Client: Which surface does my 63-residue minibinder cover? Its target is an actinomycete protein containing a mycothiol-dependent maleylpyruvate isomerase metal-binding domain.

Target sequence: MEPEFDLGPAARAVAGLLADVTDEQLKGPTPCPGYTLGDLIDHVGGLSQALVHSARKEPKEERPGDASRLPAGWREEFAGRLDGLAEAWRDPAAWDGMTQAGGLDLPGAVVATVALNELVVHGWDVARATGRPWTAEPAHIEACMKLYAGLPDEAREPGGPFGPRAEVPADATPLDELVALSGRDPSWRP

Starting binder: MVEFREPESAEELLEMADEYAREAKERNPDDPNVEAVAFLLLLSAYWDQPELYEEAIEILKKR

The two are predicted to dock like this:
């Protein structure tokens, strides 16, 4: 199956953010309340490896992020993992047939979209935690939004895991809408 | 209608994910992937609780 999109732009953009993160920033908050920036970055490093295995039809589970596991030289290491992730999903064979993400059997094309969503949304988390701008290709944002299509709205009500939709402003960008769909506050600040 | 609560165990988290996935399938029965995607997204909403999330993943591997 011909790939519907290229992870390369999002992967490179995330790697660029990671390159500029200081050691002091690693202990700071993120839009994900249970995670410091270091925890989140370790999560990004782990999901990059797990989703390469998904592309190869050899799925392995990722573990939750834990800043204490960040290796020396993690900035260069994770940039390499992100590049490898993008390369793995350029293979049409990765998009064909079934694989796994999160222990669930899914078509390769759906897992590729999960990978894109992880990059775009976690890229936003890192950017907000570090005071940096973040953008994604409009086609990538649209593809990510399809993951949330048809999901019950109750999850986005107050107290639900994806938070209330009522906090998205009338002039919200498509990226703000995606971020809100993922259960985040698009206005979040450290 | 699905009711959400803060899960206190991995089993409870997985039960919530199962209920959410079932509801998603009922609302969109023509989407062959909606159940698995709903399960994955709800489970991932708790990835920032590492002990709970890791235990849930271990249980899933044994299913």
């Amino acid at each position: 199956m011909e790939p519907e999109f290229d992870l390369g732009p999002a992967a490179r953009a995330v790697a660029g953010l990671l390159a500029d993160v200081t050691d002091e920033q690693l202990k700071g908050p993120t839009p994900c309340p249970g995670y410091t920036l270091g925890d989140l970055i370790d999560h990004v490093g782990g999901l990059s490896q797990a989703l390469v295995h998904s592309a190869r039809k050899e799925p392995k589970e990722e573990r939750p992020g834990d800043a204490s596991r960040l290796p020396a030289g993690w900035r260069e290491e994770f940039a390499g993992r992100l590049d490898g992730l993008a390369e793995a999903w350029r293979d049409p064979a990765a998009w064909d047939g079934m694989t796994q993400a999160g222990g669930l059997d899914l078509p390769g094309a759906v897992v590729a979209t999960v990978a894109l969503n992880e990059l775009v949304v976690h890229g936003w988390d890192v950017a907000r935690a570090t005071g940096r701008p973040w953008t994604a290709e409009p086609a990538h944002i649209e593809a990510c939004m399809k993951l949330y299509a048809g999901l019950p709205d109750e999850a986005r009500e107050p107290g639900g895991p994806f938070g209330p939709r009522a906090e998205v402003p009338a002039d919200a960008t498509p990226l703000d809408e995606l971020v809100a769909l993922s259960g985040r506050d698009p206005s979040w600040r450290p | 209608m699905v009711e959400f609560r803060e899960p206190e165990s991995a089993e409870e988290l997985l039960e919530m994910a199962d209920e959410y996935a079932r509801e998603a399938k009922e609302r969109n029965p023509d989407d062959p992937n909606v159940e698995a995607v709903a399960f994955l997204l709800l489970l991932s909403a708790y990835w920032d609780q590492p002990e709970l999330y890791e235990e849930a993943i271990e249980i899933l591997k044994k299913r």

Consultant: It covers a largely nonpolar stretch running from target L104 and L106 across Y148 and L151 to P161 and F162. The binder's second helix lies along it, with the first helix near target P152, the third near target P64, and a loop beside target Y35 and H43. Every structure and binding effect we discuss is computed, not measured.

Client: Might the first trial, R27W with N33F and K61Y, be expected to bind the target more poorly?

Consultant: Yes, poorer binding is expected. Binder R27 starts in a salt bridge with target E154, while binder N33 rests on target P107 and V110, and binder K61 on target E61. With aromatics replacing these polar side chains, no reliable placement emerges, so the new contacts and the responsible change are unknown.

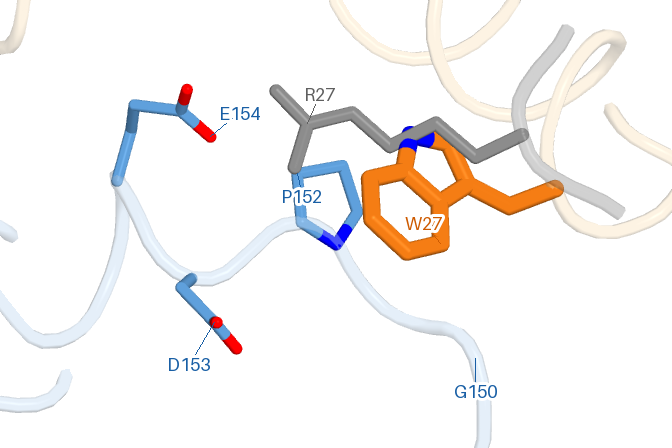
R27W near target P152 and E154, with the variant overlaid on the earlier pose, the old side chain gray, the new orange and target residues blue. These views use one predicted model apiece and draw its polar contacts as dashes; some don't hold up in repeat predictions, and the text doesn't count them.

Client: Tell me if A36L compromises predicted binding.

Consultant: Yes, predicted binding is compromised. Binder A36, in the second helix, sits against target L106, and the leucine variant cannot be positioned with confidence. The spot may have room only for a small side chain.

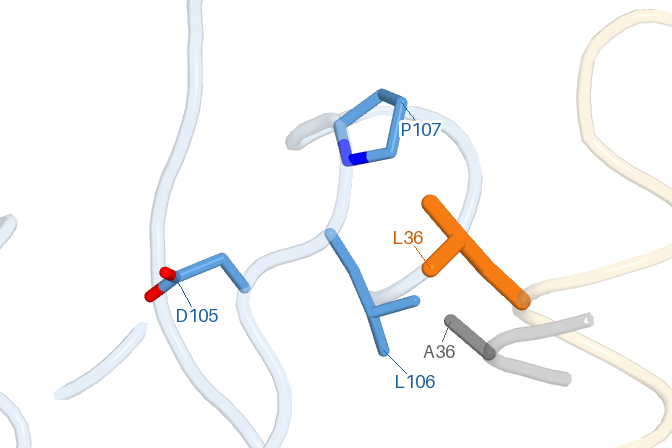
A36L beside target D105, L106 and P107.

Client: Does R5F sacrifice predicted binding strength?

Consultant: No, predicted strength improves. Neither side chain at this position in the binder's opening loop holds a steady target contact, and binder Y20 actually loses touch with target F162, so the contacts don't explain the gain. R5F is carried forward into the parent sequence, meaning the best design so far.

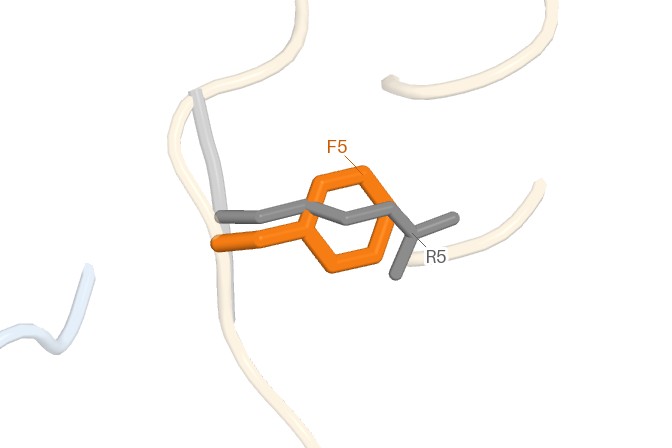
R5F, with no target residue close enough to draw.

Client: Does W47R make this a better binder in the predictions?

Consultant: No, a worse one, so the parent sequence stays. In the loop after the binder's second helix, W47 nestles among target C32, Y35, L40, H43 and H122. Arginine keeps the backbone hydrogen bond to target Y35, hydrogen-bonds to H43 and forms a salt bridge with E118. Here those polar links apparently fail to repay the ring's lost packing.

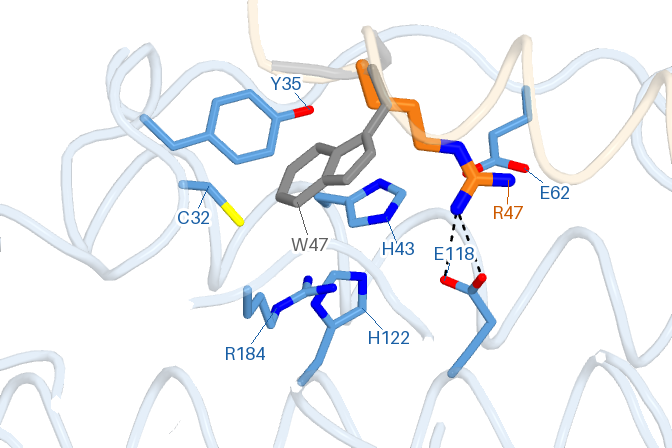
W47R among target Y35, H43, E118 and H122.

Client: Does combining R27N, L42V and W47R compromise predicted recognition of the target?

Consultant: No, predicted recognition improves greatly. Binder R47 now pairs with target E62 as well as E118, and lies against H43 and P64. Binder N27 gives up the salt bridge to target E154, while binder Y20 gains a hydrogen bond to that residue's backbone. Binder V42 keeps leucine's contact with target P161, which binder M16 now also reaches. Since W47R alone does worse, the gain needs at least one of the other changes, perhaps to let the binder settle differently. All three enter the parent sequence.

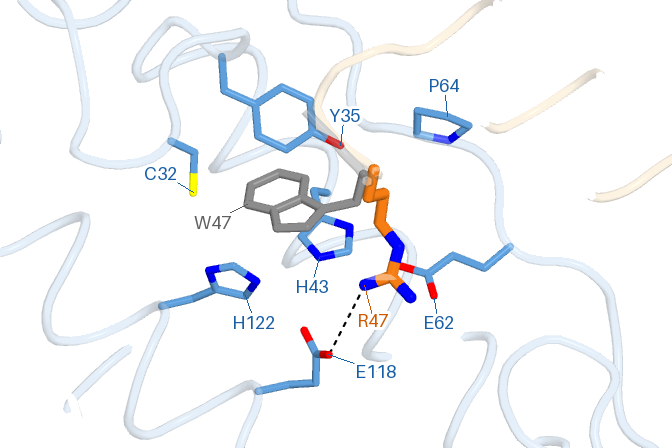
W47R among target Y35, H43, E62, P64 and E118.

Client: Do F4G, Y20M and F39Y undermine what the parent sequence is predicted to do well?

Consultant: Yes, they undermine its predicted binding. Binder G4 loses phenylalanine's hold on target P158 and G159. In the first helix, binder M20 keeps tyrosine's neighbours but has no hydroxyl for the target E154 backbone. In the second, binder Y39 only grazes target L104, where phenylalanine sat firmly. Any of these could contribute.

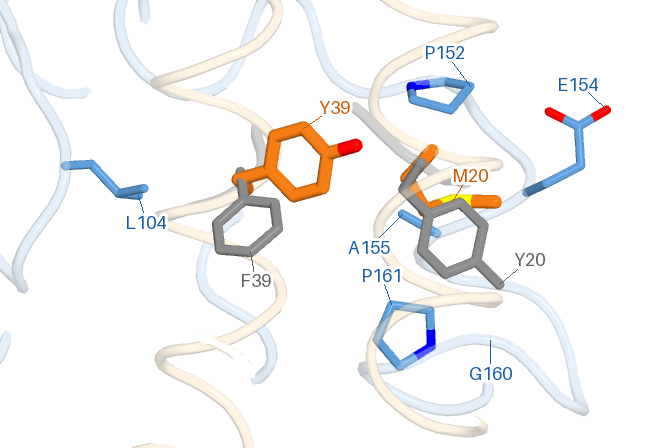
Y20M and F39Y with target L104, P152, E154 and P161.

Client: Might the F4Q, V34Y and L40D variant be expected to bind more poorly?

Consultant: No; binding should be similar, and the parent sequence stays. Binder D40 keeps target L104 but loses leucine's contacts with A101 and V114. Binder Q4 hydrogen-bonds to the target P161 backbone, and binder Y34 extends from target G150 to A149. These gains may offset putting a charge against a nonpolar patch, though the effects can't be separated.

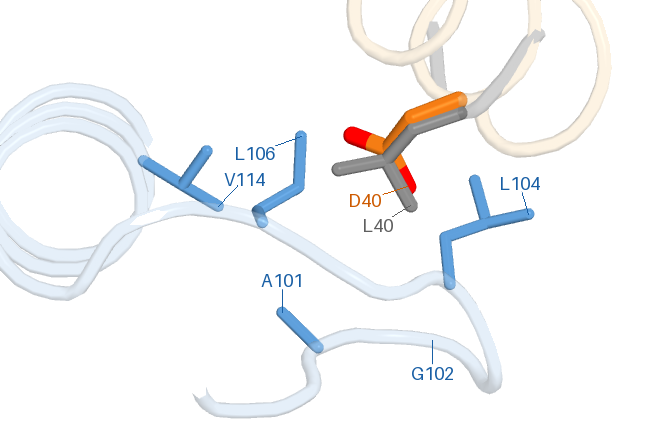
L40D facing target A101, L104 and V114.

Client: Tell me if D31N compromises predicted binding.

Consultant: Yes, the prediction is much worse. Neither residue, in the loop before the binder's second helix, touches the target steadily, so the interface offers no explanation. Aspartate often stabilizes a turn or the start of a helix, and its charge might serve that purpose here.

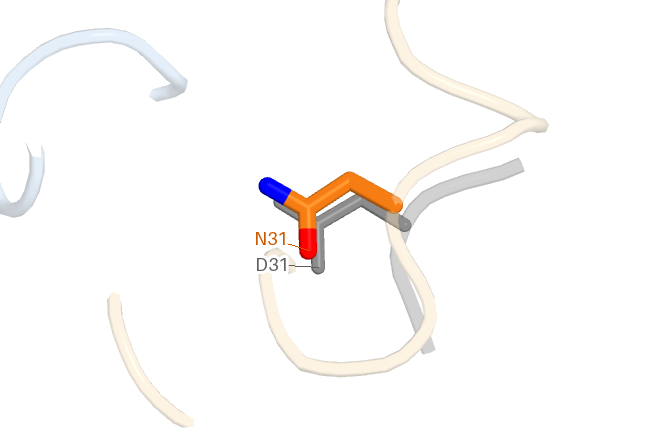
D31N, with no target residue near enough to show.

Client: Do F4S, Y20W and F39Y sacrifice predicted binding strength?

Consultant: Yes, a great deal of predicted strength is sacrificed. Binder S4 leaves target P158 and G159, and binder W20 keeps its packing but loses the hydrogen bond to target E154. Binder Y39 still meets target L104. Farther away, binder R47 loses its hydrogen bonds to target Y35 and H43, suggesting a disturbance across the interface.

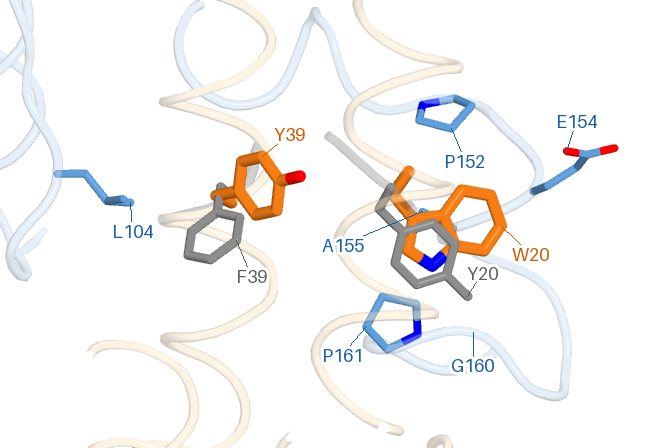
Y20W and F39Y with target L104, P152, E154 and P161.

Client: Do E8K, N27R and R47W make a better binder in the predictions?

Consultant: No, a far worse one. Binder R27 recovers its salt bridge with target E154, and binder W47 returns to the pocket lined by target Y35, H43 and H122, giving up the bridges to E62 and E118. Binder position 8 has no steady contact either way. Losing arginine's polar links is a plausible cost, but this trial doesn't isolate it.

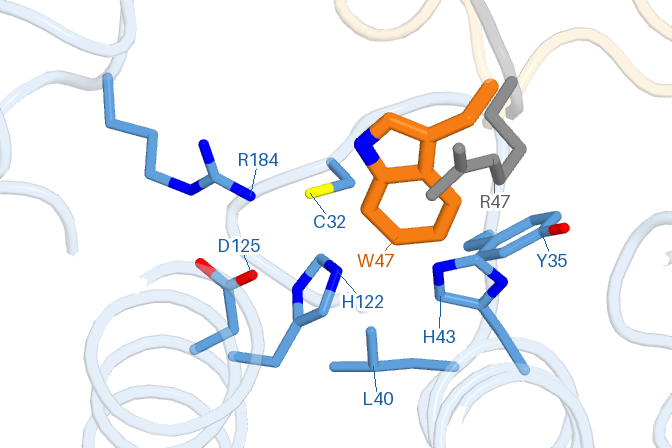
R47W among target C32, Y35, H43 and H122.

Client: Do F4M, Y20V and L60H compromise predicted recognition?

Consultant: No, predicted recognition is about the same, so the parent sequence stays. Binder V20 retains target P152, A155 and P161 but loses E154. Binder M4 only brushes the loop around target P161, while H60, in the binder's third helix, picks up target L104. Tyrosine's hydrogen bond thus seems dispensable, at least in this combination.

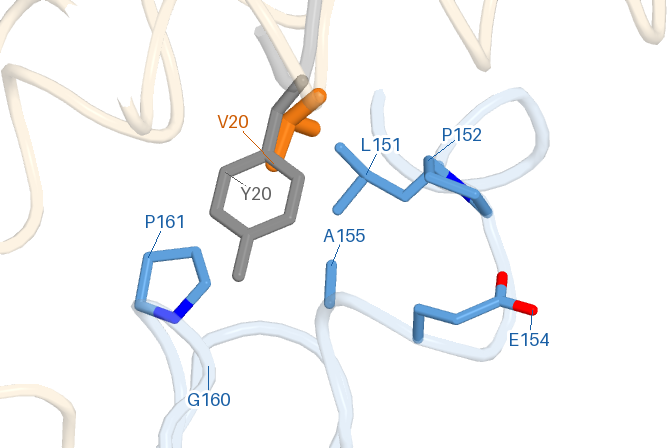
Y20V beside target P152, E154, A155 and P161.

Client: Do Y20F, V42L and A45F undermine the parent sequence's predicted binding?

Consultant: Yes, severely. Binder F20 trades target E154 and P161 for L151 and F162. Binder L42 and F45 both touch target P161, but F45 loses alanine's contact with F162, and binder M16 and Y46 come off P161. Larger side chains in the second helix may crowd this target loop, although Y20F could share the blame.

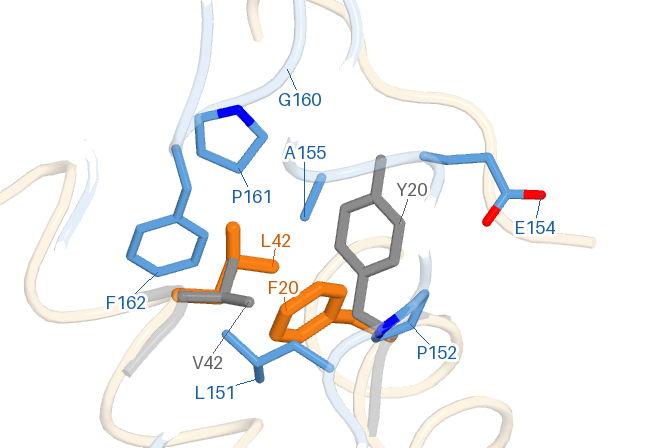
Y20F and V42L near target L151, P161 and F162.

Client: Might the M16A, A36L and R47W variant be expected to bind more poorly?

Consultant: Yes, much poorer binding is expected, and no dependable arrangement of the complex emerges. The changes shorten binder M16, which reaches target P161, enlarge binder A36 against target L106, and remove the arginine paired with target E62 and E118. A36L is a suspect, since it also leaves the placement uncertain on its own.

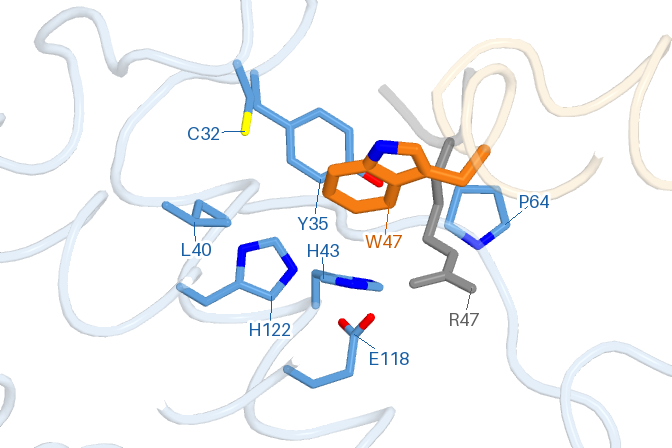
R47W with target Y35, H43, P64 and E118.

Client: Tell me if N33Y compromises predicted binding.

Consultant: No, predicted binding is intact, though without a gain the change isn't kept. At the start of the binder's second helix, tyrosine holds target P107 and lets go of V110. This edge position appears to have room for a ring.

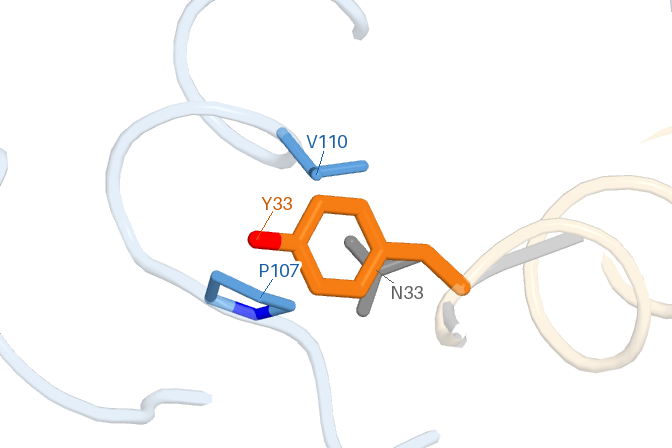
N33Y beside target P107 and V110.

Client: Does P50E sacrifice predicted binding strength?

Consultant: Yes, predicted strength is sacrificed. Early in the binder's third helix, glutamate still touches target P64 but brings a negative charge close to target D66. Binder R47 also loses its backbone hydrogen bond to target Y35. Repulsion, the loss of proline's rigidity, or both could be responsible.

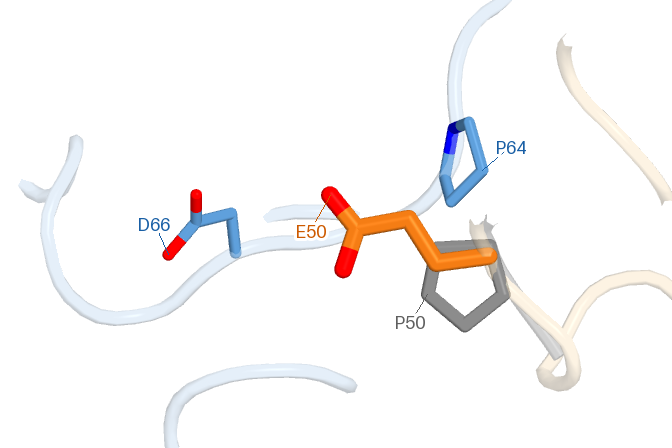
P50E near target P64 and D66.

Client: Do E23I, L41F and R47G make a better binder in the predictions?

Consultant: No, a worse one. Binder I23 keeps target P152 and removes a negative charge near target E154, which might help. However, binder F41 keeps target Y148 while exchanging L151 and F162 for L147, and binder G47 retains only the backbone bond to target Y35. The losses at either position could outweigh that relief.

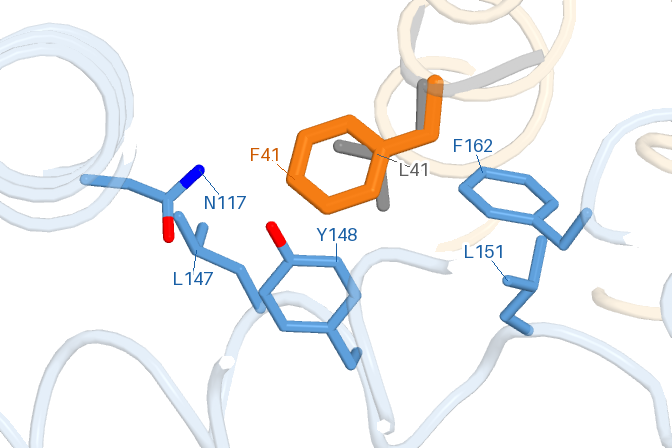
L41F among target L147, Y148, L151 and F162.

Client: Do L14F, R47W and I57L compromise predicted recognition?

Consultant: Yes, predicted recognition suffers badly. Binder W47 fills its old pocket but lacks arginine's salt bridges and hydrogen bonds, and binder Y53 loses target P64. Binder position 14 has no steady target contact, and position 57 merely skims target G102 with either residue. That points toward R47W, though effects on the binder's own fold remain possible.

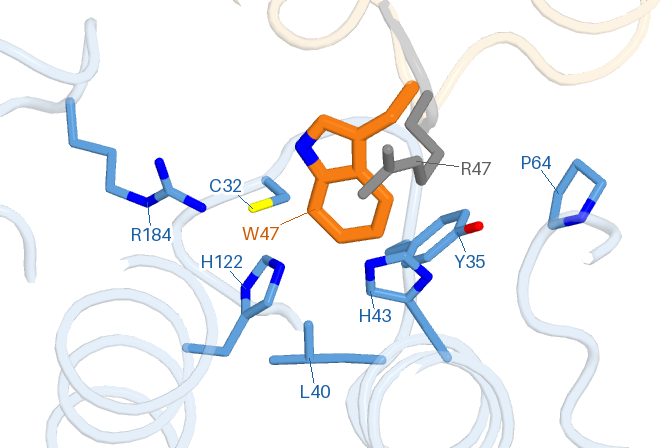
R47W among target C32, Y35, H43 and H122.

Client: Which design is best overall?

Consultant: The one carrying R5F, R27N, L42V and W47R. It is predicted to bind far better than the starting design, with a confidently modelled interface.

Final binder: MVEFFEPESAEELLEMADEYAREAKENNPDDPNVEAVAFLLVLSAYRDQPELYEEAIEILKKR

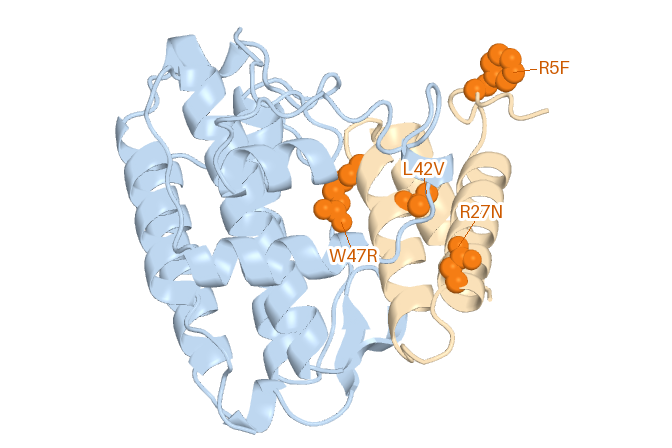
The whole final complex, with the target pale blue, the binder pale orange and side chains that differ from the start as orange spheres.

Client: What does this target want from a binder?

Consultant: The predictions favor a compact, nonpolar second helix on the binder: small A36 against target L106, F39 and L40 on target L104, L41 on target Y148, L151 and F162, and modest V42 and A45 against target P161. Binder M16 and Y20 add cover around that proline, though valine at 20 and aspartate at 40 are each tolerated in combination with other changes.

At binder position 47 they favor arginine reaching target H43, E62 and E118, in the company of binder N27 and V42; without those, tryptophan does better. They also favor binder F5 and D31, for reasons the contacts don't reveal, and P50 against target P64.

The changes to avoid are leucine at binder position 36, asparagine at 31 and glutamate at 50, near target D66. Extra bulk at binder positions 41, 42 and 45 also looks unfavorable, though that evidence comes only from combined changes.